A glutamate on a helix stands out in this site on a VOC family protein from Nitrososphaerota. Beside it run strands and loops that mix hydrophobic side chains with basic ones. The binder is an antibody Fv. Every structure here is predicted, and every verdict on binding is computed from those structures, with nothing measured.

Target sequence: MPRISYLDFSAEDPERAVNFYNKVFGWQINKWEGPMEYWEIKTGEANELGIDGGLSKRDRIGQWITPFINVTSADQYTSKIEAGGGRIIQPKTAIPGIGYTLLFKDTESNTIGLFEENKNAK

Starting Fv: VH: QVQLQESGPGLVKPSETLSLTCTVSGSSLSEYAWHWVRQPPGKGLEGLGVITYSGIAFYNSALMSRVTISKDNSKSQVSLKMSSLTAADTAVYYCARDRGDFGLDVWGQGTTVTVSS VL: DIQMTQSPSSLSASLGDRVTISCSASQGISGELNWYQQKPDGTVKLLIYYASNLESGVPSRFSGSGSGTDYTLTISSLQPEDIATYYCQQSFNYRATFGGGTKLEIK

Backbone model:
């Protein structure tokens, strides 16, 4: 069953947000060593109930929090999303060595992501 | 660098079928959705429909019985067919690239179609 | 289909004037509203996307605002090259619909 597994936060000032969540909730937030400016959020230990996330600088008005749904195939869900009344706003995009992401609007104009894990993504 | 160019007949007769082609350069067809939009003389822009990532087409409700949009990824072409033409279908026809949440960012120059006996 | 009502249908203003064009949707569209400029030669260009985001290369005198059903395009200081017809368009769903247009002329 596809489940929400990841929350992607946006922030006007990422370091201010990192400090806030670390101080208030004790979250571990570390800058990602990848090709783009991004912070990884661990909200607990792997065996604890909860959802981990990420954080990036807000790059446009209206950017908020994006939940990501894990799927086995982003391609399989593209037509289902569109037939169900959603709209693709960012096509399937590779994160090298990690997997694929896709962004869509649901029928309520919420931005939602799909994540397909694939270690061979290029 | 992305360019869209509409092509097709300039003059067609009533009751016939219009066939237009949008040729796309500098962009992958499979990474965007593609719209057809028309403009009758002296009037505003009217959306005709879109073909999406998955190949599903959505059409203007008033025209959906007469309009078909398709694409051919190998030719980098998006096509419009409109049947049962009348003089009311005289217009400039545009194709446009849909950038999702970021608007229709690239438009063709438009091609004029006149429906007359 | 979502109806888009644009006003005024035409507008005449002096160079340097602040110009405001309104667009209203028949239902809430959650800010999924774009603005386009059509020059007299028929060329169409994206100005504003998602209500208030300025497209790259568009002069900062253009701005957009609004929410729900009501949206506005503003030109803070009218320039000669702004002679054009302006259209709003909703992208709330794939059946894109446009406003009727606002023809802008210089006095």
């Amino acid at each position: 069953m596809p489940r929400i597994s990841y929350l992607d936060f946006s922030a006007e000032d990422p370091e201010r947000a990192v400090n806030f969540y670390n101080k208030v909730f004790g979250w571990q937030i570390n800058k990602w060593e990848g090709p783009m400016e991004y912070w990884e959020i661990k909200t607990g230990e792997a065996n604890e109930l909860g959802i981990d996330g990420g954080l990036s600088k807000r790059d446009r008005i209206g950017q908020w929090i994006t939940p990501f749904i894990n799927v086995t195939s982003a391609d399989q869900y593209t037509s289902k999303i569109e037939a169900g009344g959603g709209r693709i706003i960012q096509p399937k995009t590779a994160i090298p060595g990690i997997g694929y992401t896709l962004l869509f609007k649901d029928t309520e104009s919420n931005t939602i992501g799909l994540f397909e894990e694939n270690k061979n993504a290029k | 660098q992305v360019q869209l160019q509409e092509s097709g007949p300039g003059l067609v007769k009533p009751s016939e079928t219009l066939s237009l082609t949008c040729t796309v350069s500098g962009s992958s067809l499979s990474e965007y959705a593609w719209h057809w939009v028309r403009q009758p003389p002296g009037k505003g822009l009217e959306g005709l429909g879109v073909i999406t990532y998955s190949g599903i087409a959505f059409y203007n409700s008033a025209l959906m019985s007469r309009v078909t949009i398709s694409k051919d990824n190998s030719k980098s072409q998006v096509s419009l067919k409109m049947s049962s033409l009348t003089a009311a279908d005289t217009a400039v026809y545009y194709c446009a690239r849909d950038r999702g949440d970021f608007g229709l960012d690239v438009w063709g120059q438009g091609t004029t179609v006149t429906v007359s006996s | 289909d979502i109806q888009m009502t644009q006003s005024p249908s035409s507008l005449s203003a002096s160079l340097g004037d602040r110009v405001t064009i309104s667009c209203s949707a028949s239902q809430g569209i959650s800010g999924e509203l774009n603005w386009y400029q059509q020059k007299p030669d028929g060329t169409v260009k994206l100005l504003i996307y998602y209500a208030s985001n300025l497209e790259s290369g568009v002069p900062s005198r253009f701005s957009g605002s609004g929410s729900g059903t009501d949206y506005t395009l503003t030109i803070s200081s009218l320039q000669p090259e702004d002679i054009a017809t302006y259209y709003c368009q909703q992208s709330f769903n794939y059946r894109a619909t446009f406003g009727g247009g606002t023809k802008l002329e210089i006095k």

Binder residues carry H: for the heavy chain or L: for the light, and are numbered sequentially along each chain. Target residues have no prefix.

The glutamate, Glu82, accepts hydrogen bonds from H:Thr52, H:Ser54 and L:Tyr94. Nearby, H:Asp101 forms salt bridges with Arg87 and Lys105, and L:Glu32 also pairs with Arg87. Each step is compared with the reference, the best design so far, which is initially this Fv.

The first step puts proline in place of H:Thr52, glycine in place of H:Tyr53 and serine in place of H:Gly100. The predicted loss is large. The model cannot place this variant reliably, so only the old contacts offer clues. Proline has no hydroxyl for Glu82, and glycine cannot cover Ile88 and Pro91 as tyrosine does.

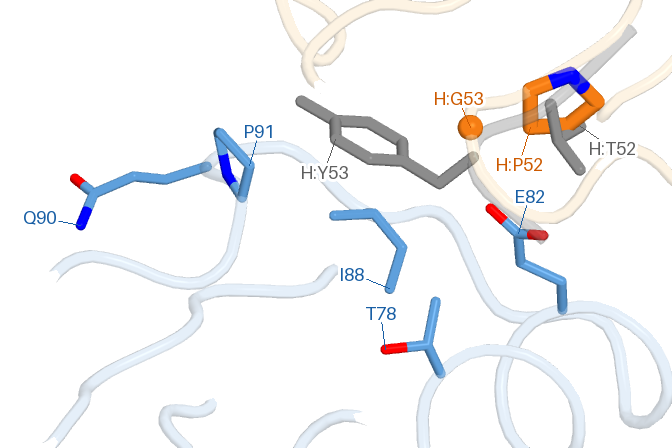
Glycine in place of H:Tyr53 and proline in place of H:Thr52, laid onto the reference pose near Glu82, Ile88 and Pro91, with old side chains gray, new ones orange and target residues blue. In every panel, a dashed line is a polar contact in that particular model; the discussion ignores those that don't recur across predictions.

With leucine in place of H:Ser54, glutamate in place of H:Asp101 and tyrosine in place of L:Asn53, the Fv is far less likely to bind, by the model. Its position becomes uncertain. Leucine cannot repeat serine's side-chain bond to Glu82, and the other changes may disturb the salt bridges and asparagine's hydrogen bond to the Ile61 backbone.

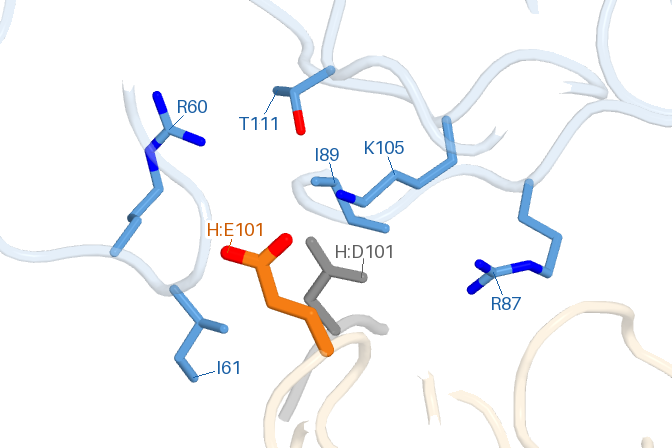
Glutamate in place of H:Asp101, near Arg60, Arg87 and Lys105.

Next come phenylalanines in place of H:Gly100 and H:Asp101, with glutamate in place of L:Tyr94. The combination is computed to be strongly unfavorable. No dependable complex emerges. Plausibly it suffers from losing the acid that meets Arg87 and Lys105 while gaining one beside Glu82.

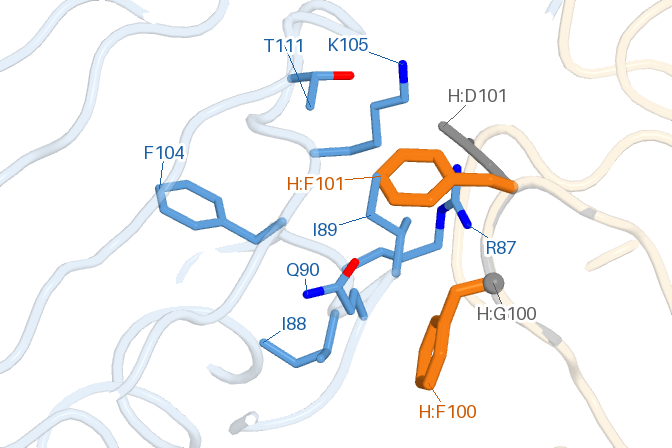
Phenylalanines in place of H:Gly100 and H:Asp101, laid onto the reference pose near Arg87, Ile89 and Lys105.

Lysines in place of H:Thr52 and H:Tyr53 have a sharply negative predicted effect. The binding geometry is again unresolved. Although positive charge might seem to suit Glu82, these long chains replace a compact hydrogen-bond donor and a ring resting on the nonpolar Ile88 and Pro91.

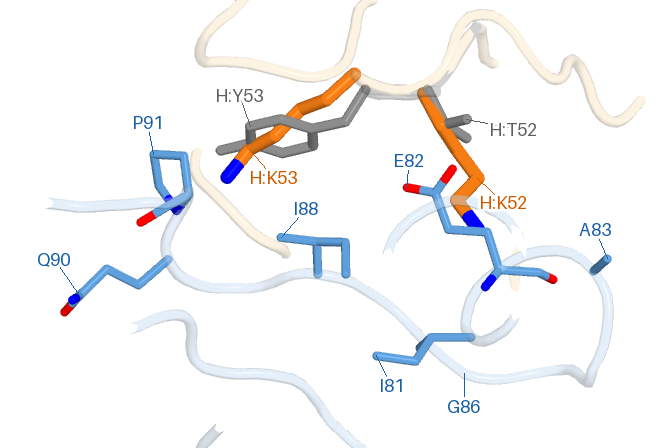
Lysines in place of H:Thr52 and H:Tyr53, laid onto the reference pose near Glu82, Ile88 and Pro91.

With valine in place of H:Tyr53 alone, the modelled interface improves. Valine gives up Pro91, keeps Ile88 and adds packing against Thr78, while its backbone now hydrogen-bonds to Glu82. The smaller hydrophobic side chain probably lets the loop settle against the helix. This design becomes the reference.

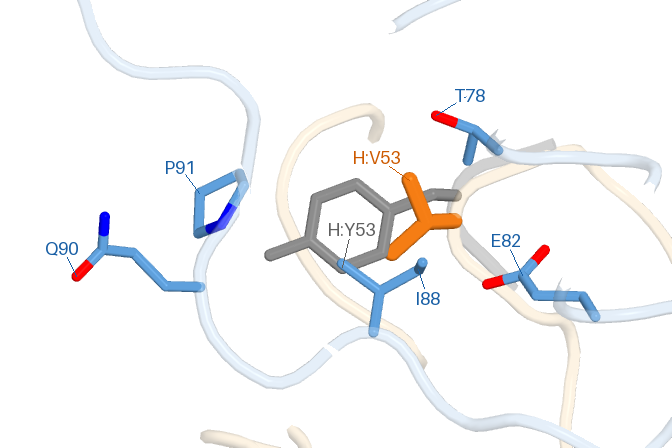
Valine in place of H:Tyr53, near Thr78, Glu82 and Ile88.

Aspartate in place of H:Thr52, asparagine in place of H:Gly100 and arginine in place of L:Tyr94 bring a large predicted loss. The model finds no trustworthy arrangement. Repulsion is a possible cause, since the aspartate would face Glu82 and the arginine would lie beside Arg87.

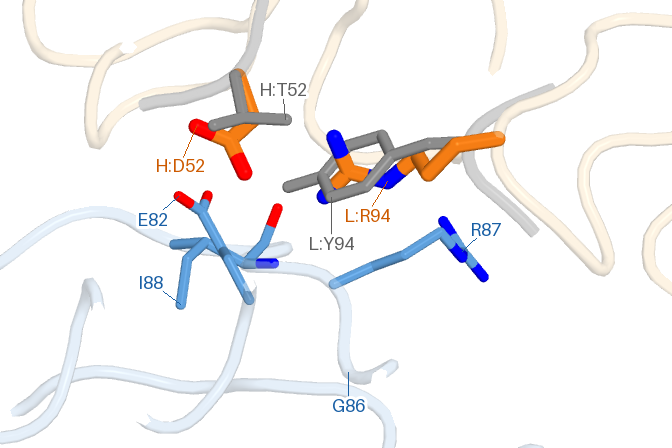
Arginine in place of L:Tyr94 and aspartate in place of H:Thr52, laid onto the reference pose near Glu82 and Arg87.

The following step sets isoleucine in place of L:Ser52, lysine in place of L:Phe92 and phenylalanine in place of L:Tyr94. The modelled interface deteriorates badly. Isoleucine gains contact with Ile61, but lysine trades packing on Ser109 and a backbone bond to Arg87 for a hydrogen bond to Ser109. L:Phe94 still lies against Glu82 and Arg87, without tyrosine's bonds to Glu82 and the Ile88 backbone. The added packing apparently cannot offset these combined losses.

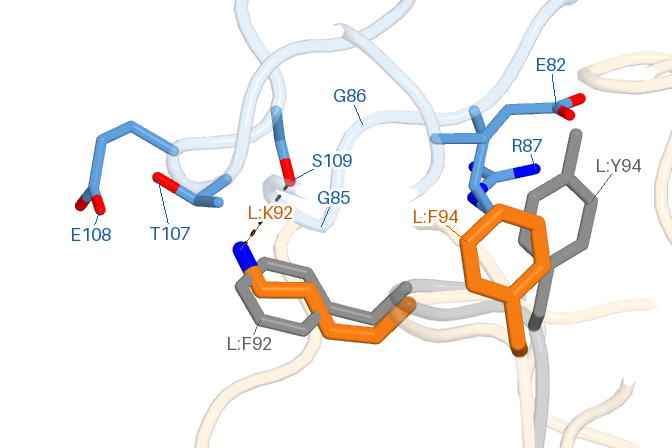
Phenylalanine in place of L:Tyr94 and lysine in place of L:Phe92, near Glu82, Arg87 and Ser109.

For arginine in place of H:Ile56, glycine in place of L:Glu32 and arginine in place of L:Tyr94, the predicted effect is strongly negative. The variant has no reliable docked position. Arg87 would lose an acidic partner and acquire a basic neighbor, and isoleucine's packing on Glu82 and Ala83 is also at risk.

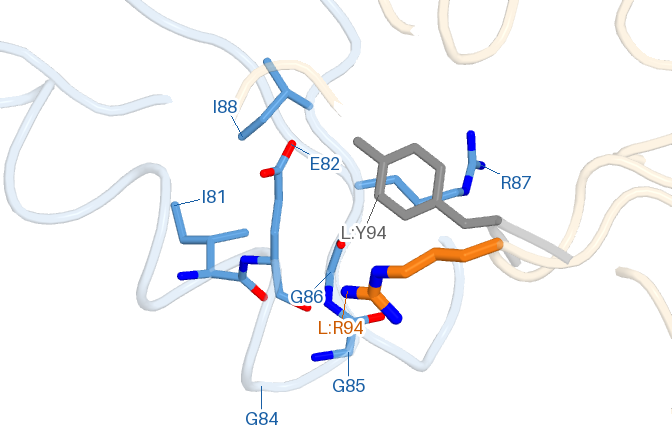
Arginine in place of L:Tyr94, laid onto the reference pose near Glu82, Arg87 and Ile88.

Glutamate in place of H:Phe102, together with asparagine in place of L:Tyr94, is computed to be favorable. The glutamate still lies against Arg60 and adds a salt bridge to it, while H:Asp101 gains packing on Lys105 and L:Glu32 on Ser109. Asparagine keeps only the contact with Arg87, so tyrosine's hydrogen bonds are dispensable in this setting. The new charge pair may outweigh their loss, though neither change is tested alone. Both enter the reference, where H:Asp101 bridges Arg60 and Lys105.

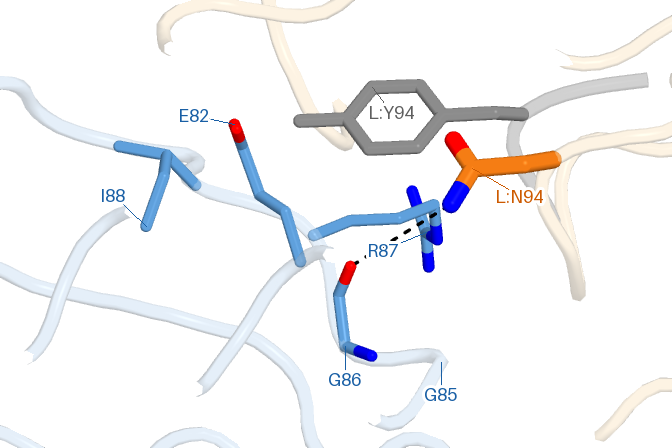
Asparagine in place of L:Tyr94, near Glu82, Arg87 and Ile88.

Glutamine in place of H:Glu31 and glutamate in place of H:Asp101 make the Fv less likely to bind, by the model. Position 31 still rests on Pro91. The longer acid at 101 retains its salt bridges but stops packing on Lys105, and H:Glu102 loses its bridge to Arg60. This suggests that reach matters as well as charge.

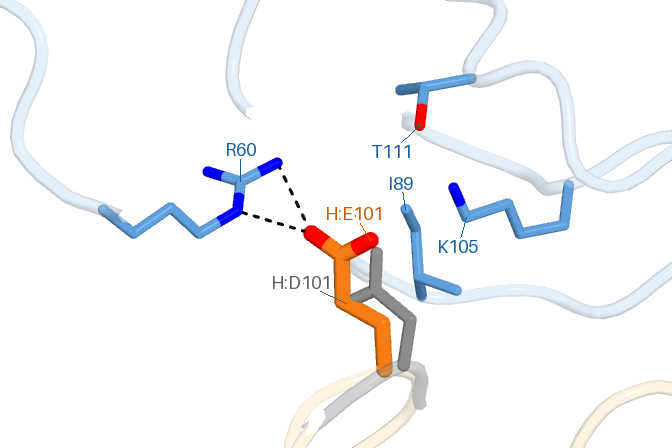
Glutamate in place of H:Asp101, near Arg60, Ile89 and Lys105.

Serine in place of H:Asp101, with nothing else altered, gives a large predicted loss. The bridges to Arg60 and Lys105 vanish, and serine only grazes Arg87, Ile89 and Lys105. A small neutral group seems a poor substitute for a carboxylate among these basic residues.

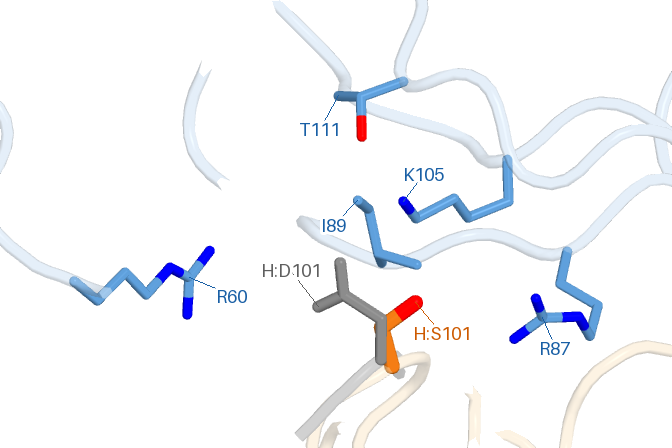
Serine in place of H:Asp101, near Arg60, Arg87, Ile89 and Lys105.

Proline in place of H:Ser54 is computed to be highly unfavorable. It touches Thr78, Ser79 and Glu82, but has neither a hydroxyl nor a backbone NH to donate to the glutamate. H:Val53 also loses its backbone bond to Glu82, and H:Ile56 shifts from Glu82 and Ala83 to Ser79. The loop appears to need its donors more than extra packing.

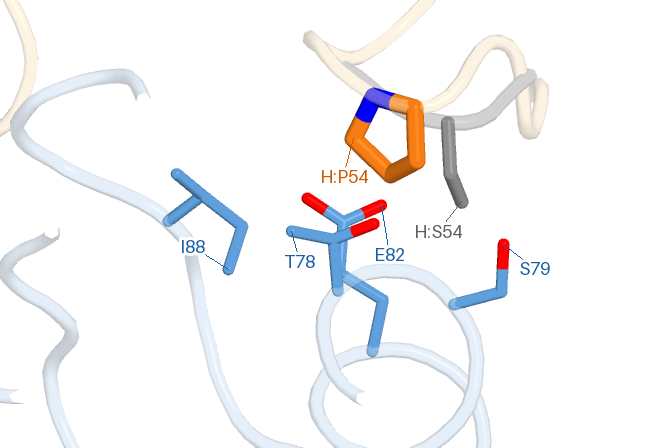
Proline in place of H:Ser54, near Thr78, Ser79 and Glu82.

With arginine in place of H:Thr52 and glutamate in place of L:Asn93, the modelled interface deteriorates. The arginine lies against Glu82 without threonine's hydrogen bond and brings its charge close to Arg87, a likely penalty. The glutamate finds no lasting partner, although L:Tyr50 gains a bond to Ser109.

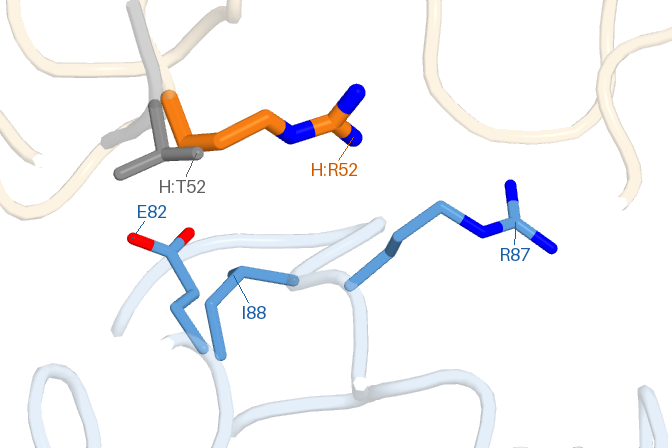
Arginine in place of H:Thr52, near Glu82 and Arg87.

Phenylalanines in place of H:Val53, H:Ile56 and H:Glu102 leave the Fv much less likely to bind, by the model. The rings at 53 and 56 touch more of the target, yet the backbones of positions 53 and 54 no longer bond to Glu82. The salt bridge from 102 to Arg60 also goes. Bulk seems to come at the expense of polar contacts.

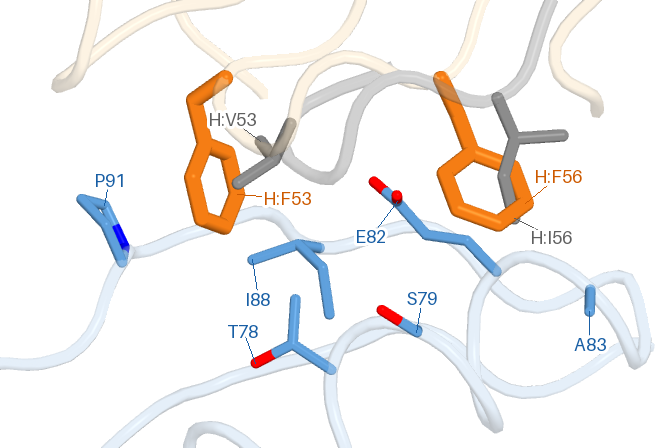
Phenylalanines in place of H:Val53 and H:Ile56, near Thr78, Glu82, Ala83 and Ile88.

Another step places arginine in place of H:Glu31, tryptophan in place of L:Tyr50 and tyrosine in place of L:Asn94. The result is a predicted gain. Arginine keeps the Pro91 contact and reaches on to hydrogen-bond with Thr93 and the Lys92 backbone. Tryptophan exchanges a bond to Lys105 for packing on Arg60 and Gly62, while L:Glu32 picks up a salt bridge to Lys105. Tyrosine restores the bonds to Glu82 and the Ile88 backbone. Any of these could contribute, and all three changes pass into the reference.

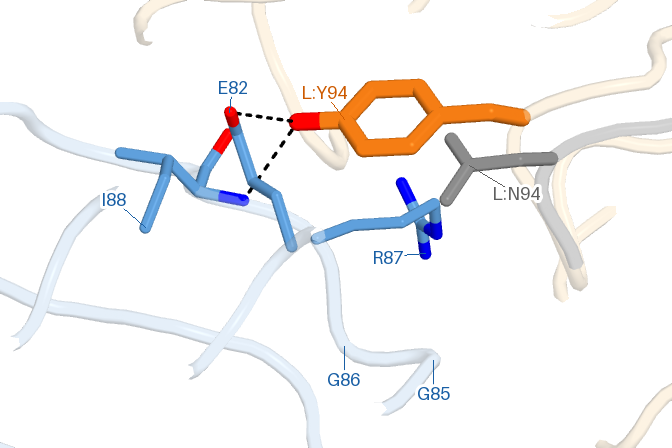
Tyrosine in place of L:Asn94, near Glu82, Arg87 and Ile88.

Phenylalanine in place of H:Val53, lysine in place of L:Ile29 and alanine in place of L:Ser91 have a strongly negative predicted effect. The ring reaches Pro91 but loses valine's Thr78 contact and backbone bond to Glu82, and H:Thr52 lets go of Glu82 too. Position 91 loses its backbone bond to Arg87, while position 29 remains out of steady contact. Again an aromatic residue at H:53 accompanies a poorer fit to the helix.

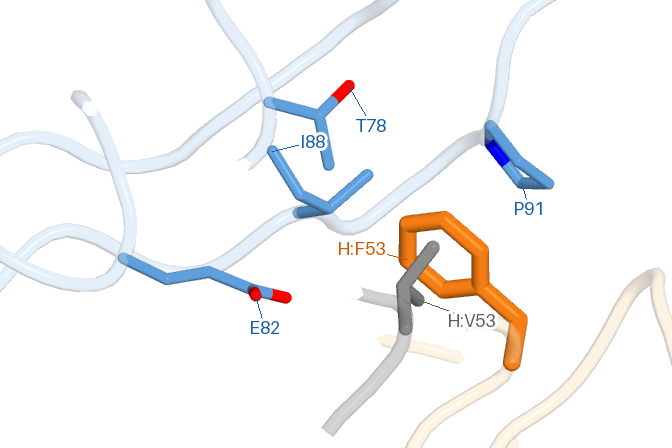
Phenylalanine in place of H:Val53, near Thr78, Glu82, Ile88 and Pro91.

The best design overall differs from the start by H:Arg31, H:Val53, H:Glu102 and L:Trp50, with L:Tyr94 restored. Its interface is confidently modelled, and its predicted gain over the start is large.

Final Fv: VH: QVQLQESGPGLVKPSETLSLTCTVSGSSLSRYAWHWVRQPPGKGLEGLGVITVSGIAFYNSALMSRVTISKDNSKSQVSLKMSSLTAADTAVYYCARDRGDEGLDVWGQGTTVTVSS VL: DIQMTQSPSSLSASLGDRVTISCSASQGISGELNWYQQKPDGTVKLLIYWASNLESGVPSRFSGSGSGTDYTLTISSLQPEDIATYYCQQSFNYRATFGGGTKLEIK

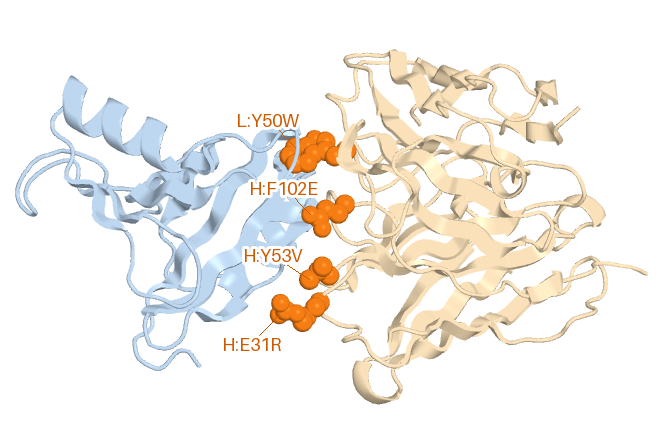
The whole final complex, with the target pale blue, the binder pale orange and side chains that differ from the start as orange spheres.

The predictions favor surrounding Glu82 with neutral hydrogen-bond donors: the small hydroxyl residues H:Thr52 and H:Ser54, and the backbone at H:53 and H:54. A compact hydrophobic side chain at H:53 suits Thr78 and Ile88. Tyrosine fits well at L:94, although a design with asparagine there also advances. The basic patch of Arg60, Arg87 and Lys105 calls for acids, above all aspartate at H:101, supported by glutamates at H:102 and L:32. At the edges, arginine at H:31 and tryptophan at L:50 add contacts, though they are favored only as part of a group.

The clearest things to avoid are proline at H:54 and loss of the charge at H:101. Evidence from combined changes also weighs against aromatic bulk at H:53, a longer acid at H:101, and charged side chains at H:52 or L:94, where Glu82 and Arg87 lie close enough together that either sign may meet repulsion.